# Mutating a nanobody against general stress protein CsbD

A tryptophan on a helix of the bacterial general stress protein CsbD marked the site studied here, its large ring neighboured by acidic side chains and arginines. The binder was a nanobody (VHH). Every structure and every statement about binding below came from computation, with nothing measured experimentally.

Target sequence: MDRLELKGRWNELKGKVKQAHGDLTDDDLRYEEGKEDELYGRLQTKLGKTREDVIDWLRGLDRDRRP

Starting nanobody: QVQLVESGGGLVQPGGSLRLSCAASGSIFRVLASGWYRQAPGKQRELVAHIDLFGSKRYADSVKGRFTISRDNAKNTVYLQMNSLKPEDTAVYYCNEFRRDSGDGGSGGGTYYDSWGQGTQVTVSS

The two are predicted to dock like this:
């Protein structure tokens, strides 16, 4: 299965999240290795979405490549 | 498999408008993101517009205020409305969809696919 991996990649992905939802703060987007569930939980609450929605959303943003 | 077909390109004068369409056909489970990219001769392909799973839209700085991306999920079609066209917008425009097949939602499982259309030419010249 292809799983979303945040280790070593979150800073780039966080930039795309901020571009998509500029109202999310740095505190909303904080991430520590091994604490992915805390990040997902904050995003679920702030965006009013399910865990599946949040993970799918981040996967879609991760695949968006900018020069 | 999903097939993407772009249409709506052509020759237009500066200041004109075009509406590009990208129709998806085939088995579709969940579209996670859609986008329009363009490539002019001798240049790298660049993102023009992107719409994410939650409907948030992003644009290249060069097209903000002039182009609008939208998606009609009932028709499995994504659009790019291009207004106030400039010669610099001349390029082949490609649509892209990122999708998940069925599978384990919520856990980040499932099979993921990128699909690209074959492109449609937009030429802006007097």
């Amino acid at each position: 299965m292809d799983r979303l991996e945040l280790k070593g990649r979150w800073n780039e992905l966080k930039g795309k999240v901020k571009q998509a939802h500029g109202d999310l703060t740095d505190d909303d987007l904080r991430y520590e290795e091994g604490k992915e569930d805390e990040l997902y939980g904050r995003l679920q609450t702030k965006l009013g979405k399910t865990r599946e929605d949040v993970i799918d959303w981040l996967r879609g943003l991760d695949r968006d490549r900018r020069p | 498999q999903v097939q993407l077909v772009e249409s709506g390109g052509g020759l237009v004068q500066p200041g004109g408008s075009l509406r590009l369409s990208c129709a998806a056909s085939g088995s579709i489970f969940r579209v996670l993101a859609s986008g329009w990219y363009r490539q002019a001769p001798g240049k790298q392909r660049e993102l023009v517009a992107h719409i994410d799973l939650f409907g948030s839209k992003r644009y290249a700085d060069s097209v903000k205020g002039r182009f609008t991306i939208s998606r009609d999920n009932a028709k499995n079609t994504v659009y790019l409305q291009m207004n106030s066209l400039k010669p610099e917008d001349t390029a082949v425009y490609y649509c892209n969809e990122f999708r998940r097949d069925s599978g384990d939602g919520g856990s980040g499982g499932g099979t993921y696919y990128d699909s690209w259309g074959q492109g449609t030419q937009v030429t802006v010249s007097s």

Numbering runs sequentially along each chain, without an antibody numbering scheme. In the starting model, the nanobody's CDR2 covered that tryptophan, target W57, while CDR1 and CDR3 met the same helix between target E52 and G60. Each mutant was built on and compared with the reference, the best design up to that point.

## R100->N

Nanobody R100, in CDR3, formed salt bridges with target E52 and D56. Replacing it with asparagine was predicted to diminish binding. N100 only grazed target D56, probably because a short, neutral amide had neither the reach nor the charge to pair with those carboxylates.

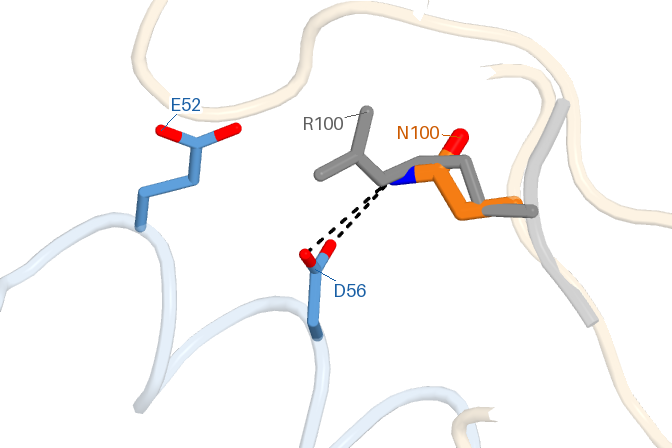
R100->N is shown beside target E52 and D56, with the old side chain gray, the new one orange and target residues blue. Throughout, dashed lines are the polar contacts of just the one model drawn; the text goes by what most predictions agree on, which may be fewer bonds.

## G110->N

CDR3 residue G110, which just brushed target D2, became asparagine. The mutant ranked about the same, and the reference was kept. N110 found no steady partner, so the added amide apparently offered little.

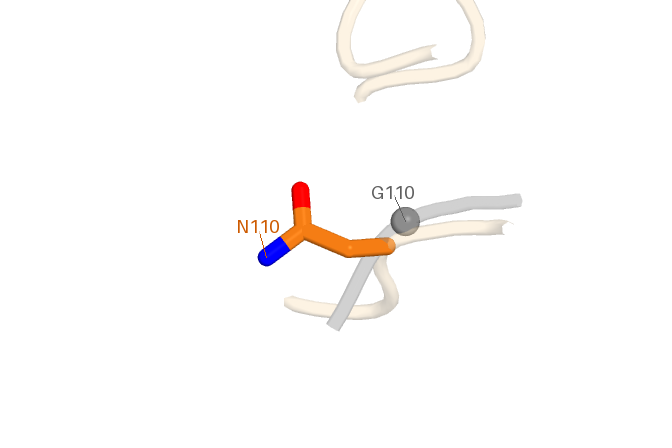
G110->N is shown with no target residue near enough to draw.

## D52->E, F54->S and D104->N

In CDR2, D52 hydrogen-bonded to target W57 and lay against W57 and L61, while F54 rested on target K49, D53 and W57. D104 in CDR3 had no lasting contact. With all three mutated, the design ranked far worse, and no reliable pose emerged. Lengthening the aspartate and removing the phenyl ring may both have disturbed the fit around the tryptophan, but their effects could not be separated.

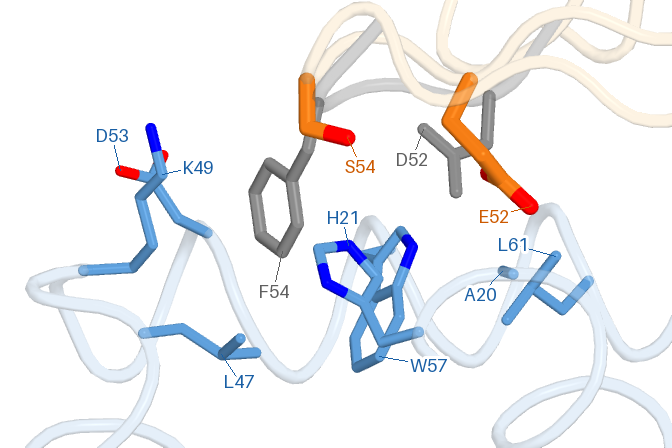
D52->E and F54->S are overlaid on the reference pose near target K49, D53, W57 and L61.

## L53->E, F54->Y and R58->S

These mutations all fell in CDR2. L53 had covered target D53, D56 and W57 alongside F54, and R58 had touched target Q19 and paired with D64. The modelled interaction became much weaker, leaving the binder's placement uncertain. A glutamate facing target aspartates was a plausible liability, though it was never tested alone.

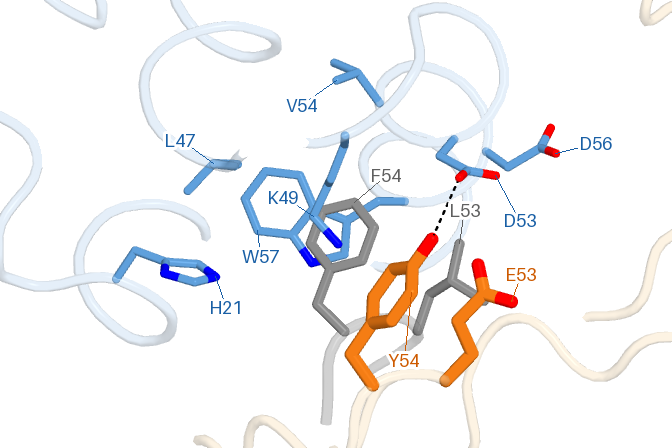
L53->E and F54->Y are shown with target K49, D53, D56 and W57.

## R30->K, L32->Q and Y112->A

In CDR1, R30 made salt bridges to target D53 and D56, and L32 leaned on D56. Y112 in CDR3 lay against target R59. The triple mutation was predicted to diminish binding sharply, and it gave no trustworthy pose. Lysine kept the charge, but losing the guanidinium, the leucine's nonpolar surface and the aromatic ring together may have left too little grip on the helix.

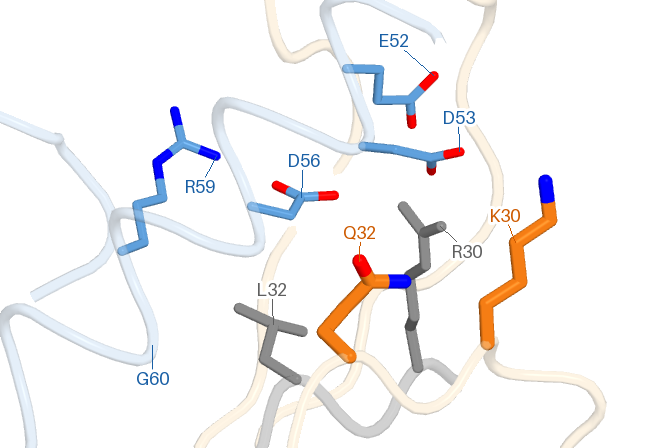
R30->K and L32->Q are shown near target D53, D56 and R59.

## A33->R, F54->L and G108->I

A33 in CDR1 sat against target G60, F54 covered target K49, D53 and W57, and G108 in CDR3 skimmed target D2 and R3. This mutant ranked far worse. R33 gained a salt bridge to target D64 but approached the like-charged R63. L54 touched target L47, K49 and W57, and I108 reached target R3. Repulsion, or crowding where alanine had fitted against glycine, could have outweighed these gains, though no single mutation could be blamed.

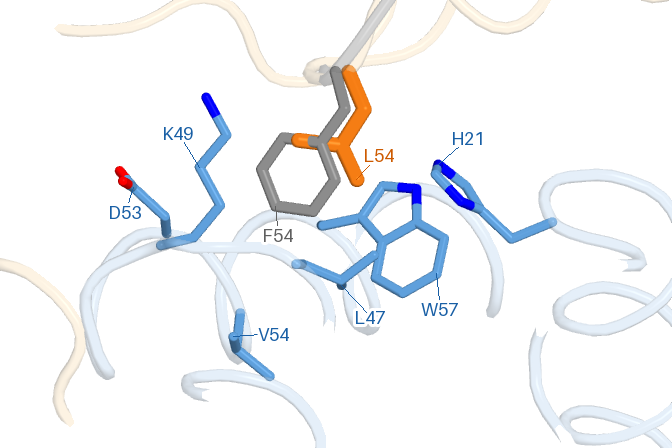
F54->L is shown among target L47, K49, D53 and W57.

## S56->N, G110->Y and Y112->H

S56 in CDR2 touched target A20 and hydrogen-bonded to its backbone and to H21. In CDR3, G110 was barely in reach of target D2, and Y112 rested on target R59. Together the mutations were predicted to boost binding, and all were carried into a new reference.

N56 stayed against target A20 without the serine's hydrogen bonds, H112 remained on target R59, and Y110 made a new hydrogen bond to target E52. Tyrosine may have spanned a gap that asparagine had not, but the gain belonged to the set as a whole.

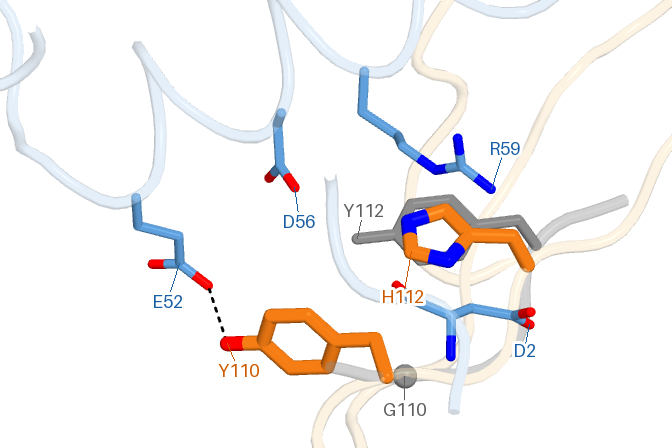
G110->Y and Y112->H are shown with target D2, E52, D56 and R59.

## L32->R, Y110->W and T111->D

L32 now touched target D56 and R59, Y110 bonded to target E52, and its CDR3 neighbor T111 had no stable contact. Mutating the three made the modelled interaction far weaker, with no dependable pose. An arginine beside target R59 and the loss of the tyrosine hydroxyl were both possible causes.

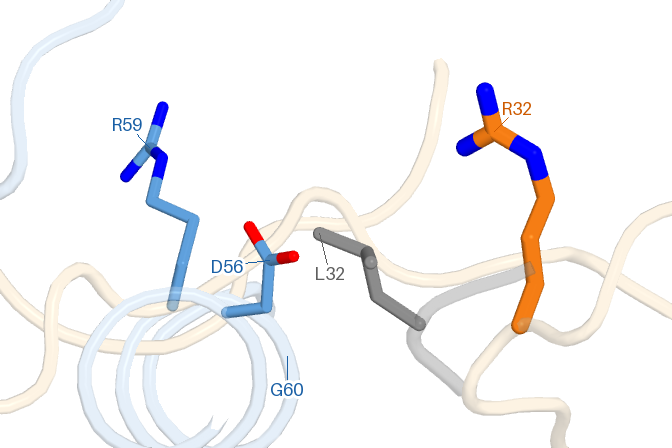
L32->R is overlaid on the reference pose beside target D56, R59 and G60.

## R58->I

In the current reference, CDR2 residue R58 lay close to the like-charged target K16. Isoleucine there ranked better, and this mutant became the reference. I58 settled against target Q19 and A20, probably trading repulsion for nonpolar contact. CDR3 also changed partners: F98 and D114 left target R63 for R66, which gained a hydrogen bond from nanobody N96.

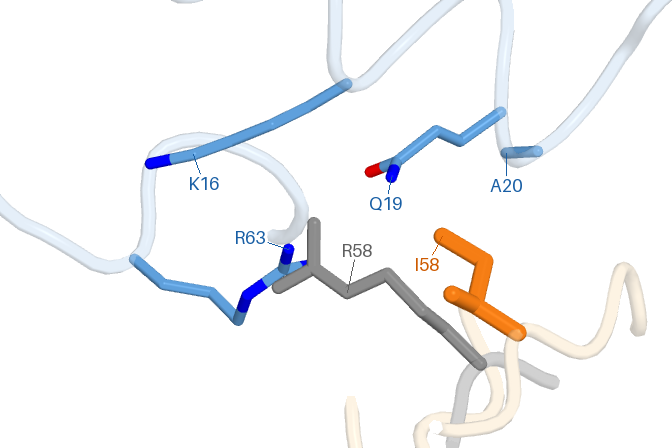
R58->I is shown with target K16, Q19 and A20.

## H112->Y

H112 lay against target D2 and R59 and hydrogen-bonded to R59. Restoring the original tyrosine was predicted to diminish binding. Y112 kept those contacts and even added a hydrogen bond to target D2, so the local picture did not explain the result. However, N96, F98 and D114 all lost contact with target R66, suggesting that the larger ring unsettled the rest of CDR3.

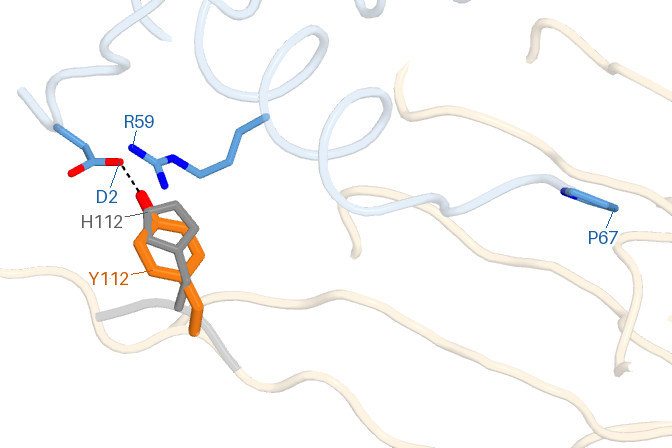
H112->Y is shown near target D2, R59 and P67.

## D52->L, F54->Y and Y110->W

D52 supplied the hydrogen bond to target W57, F54 lay on the same ring, and Y110 touched target D2 while bonding to E52. The combined mutant ranked far worse and could not be placed with confidence. Leucine cannot accept a side-chain hydrogen bond and tryptophan lacks a hydroxyl, so the loss of polar anchors was one possible reason.

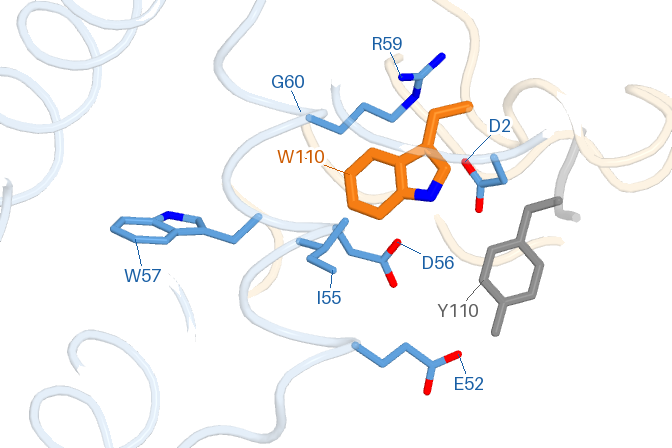
Y110->W is overlaid on the reference pose near target D2, E52, D56 and R59.

## F98->S

F98 in CDR3 spread across target R59, G60, R66 and P67. With serine in its place, the modelled interaction got weaker. S98 scarcely reached target R59 and G60, and the hydrogen bonds from N96 to target R66 and from Y110 to target E52 disappeared. The ring had probably filled this space and steadied the loop.

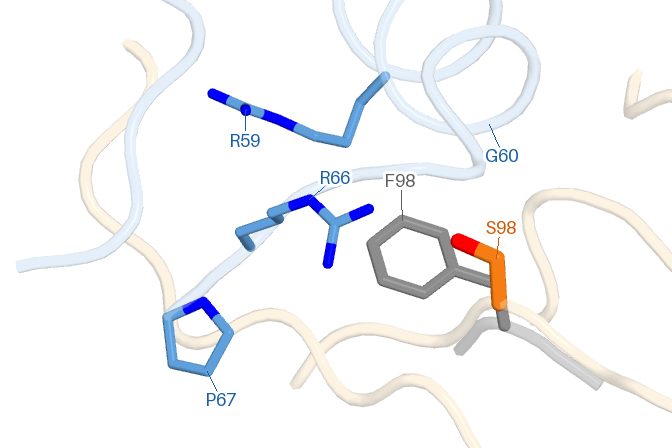
F98->S is shown with target R59, G60, R66 and P67.

## H112->N

H112, with its contacts to target D2 and R59, was changed to asparagine. The mutant ranked worse. N112 made only glancing contact with either, and Y110 switched its hydrogen bond from target E52 to D56. New hydrogen bonds elsewhere did not compensate. Taken with the tyrosine result, this suggested that a compact polar ring fitted best.

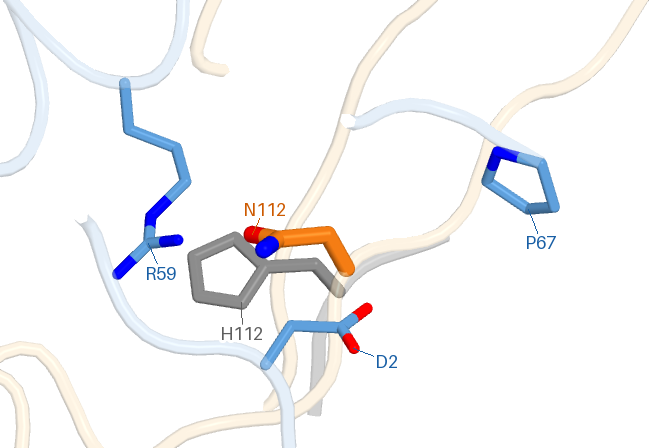
H112->N is shown near target D2, R59 and P67.

## F98->L

Leucine replaced the F98 ring that covered target R59, G60, R66 and P67. This was predicted to diminish binding. L98 retained only target R59, and N96 again lost its bond to target R66. Hydrophobicity alone seemed insufficient, since neither leucine nor serine reproduced the broad, flat face of phenylalanine.

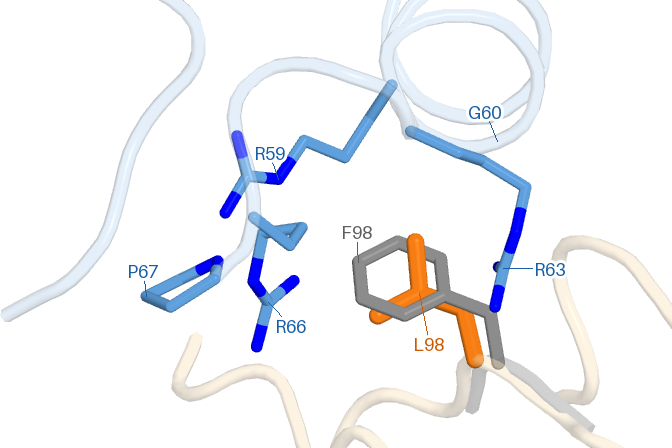
F98->L is shown with target R59, G60, R66 and P67.

## L32->Y

CDR1 residue L32, resting on target D56, became tyrosine. The modelled interaction weakened greatly. Y32 hydrogen-bonded to target D53 and touched D53, D56 and W57, but the pose shifted. Nanobody D52 came off target L61, and L53 came off target D56. The ring was probably too bulky, making its own contacts at its neighbors' expense.

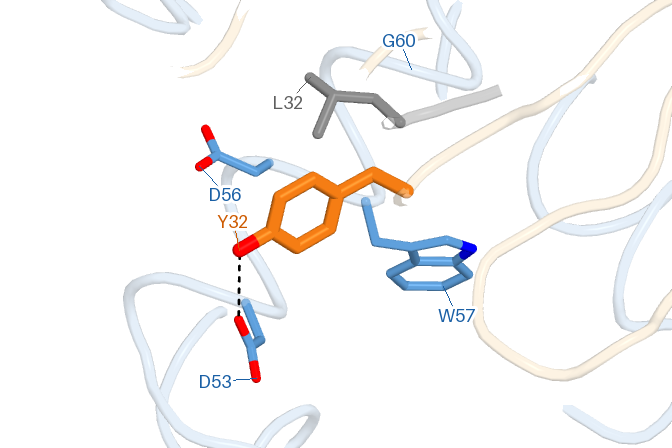
L32->Y is shown beside target D53, D56 and W57.

## R100->S, G108->P and Y110->G

Within CDR3, R100 paired with target E52 and D56, G108 had no steady partner, and Y110 touched target D2 and bonded to E52. The mutant ranked far worse, and its pose moved. S100 held no lasting contact, while P108 and G110 only skimmed the target near R59. Losing both links to target E52 was a likely contributor, and proline may also have constrained the loop.

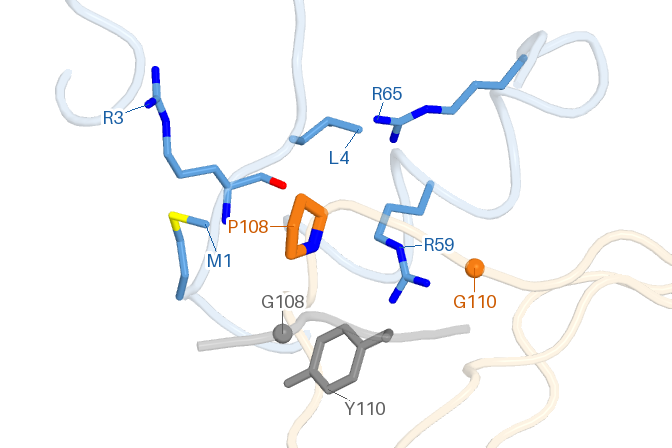
G108->P and Y110->G are shown near target M1, R3 and R59, with the old binder laid onto the new pose.

## What the predictions favor

The best design carried S56->N, R58->I, G110->Y and Y112->H. It ranked far better than the start, although its predicted interface was only moderately confident.

Final nanobody: QVQLVESGGGLVQPGGSLRLSCAASGSIFRVLASGWYRQAPGKQRELVAHIDLFGNKIYADSVKGRFTISRDNAKNTVYLQMNSLKPEDTAVYYCNEFRRDSGDGGSGGYTHYDSWGQGTQVTVSS

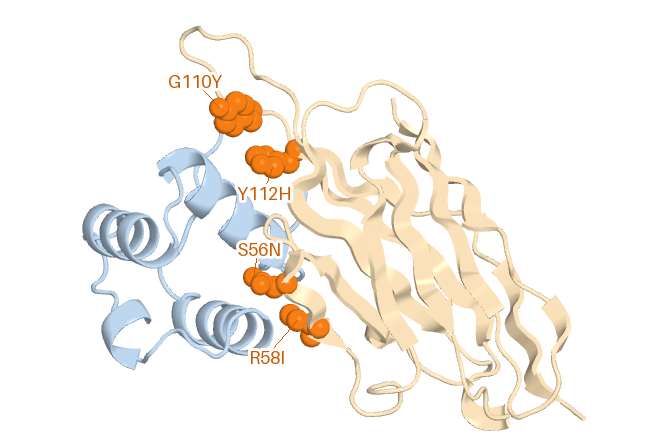
The final complex is shown with the target pale blue, the nanobody pale orange and the mutated side chains as orange spheres.

On the acidic stretch of target E52, D53 and D56, the predictions favored long, positive side chains, supplied by nanobody R30 and R100, with Y110 adding a hydrogen bond. Target W57 was held by nonpolar L53 and F54 and a hydrogen bond from D52, although these were only ever mutated in combinations. Target Q19 and A20 suited a nonpolar residue such as I58. Around target R59, the models preferred phenylalanine at nanobody position 98 and histidine at 112, with N96 and D114 engaging target R66.

The predictions argued against positive charge near target K16, a bulky ring at nanobody position 32, and smaller side chains at 98, 100 or 112. More tentatively, they disfavored acid at nanobody position 53 and arginine at 33. They also warned against new contacts that came at the cost of existing ones around target W57 and R66.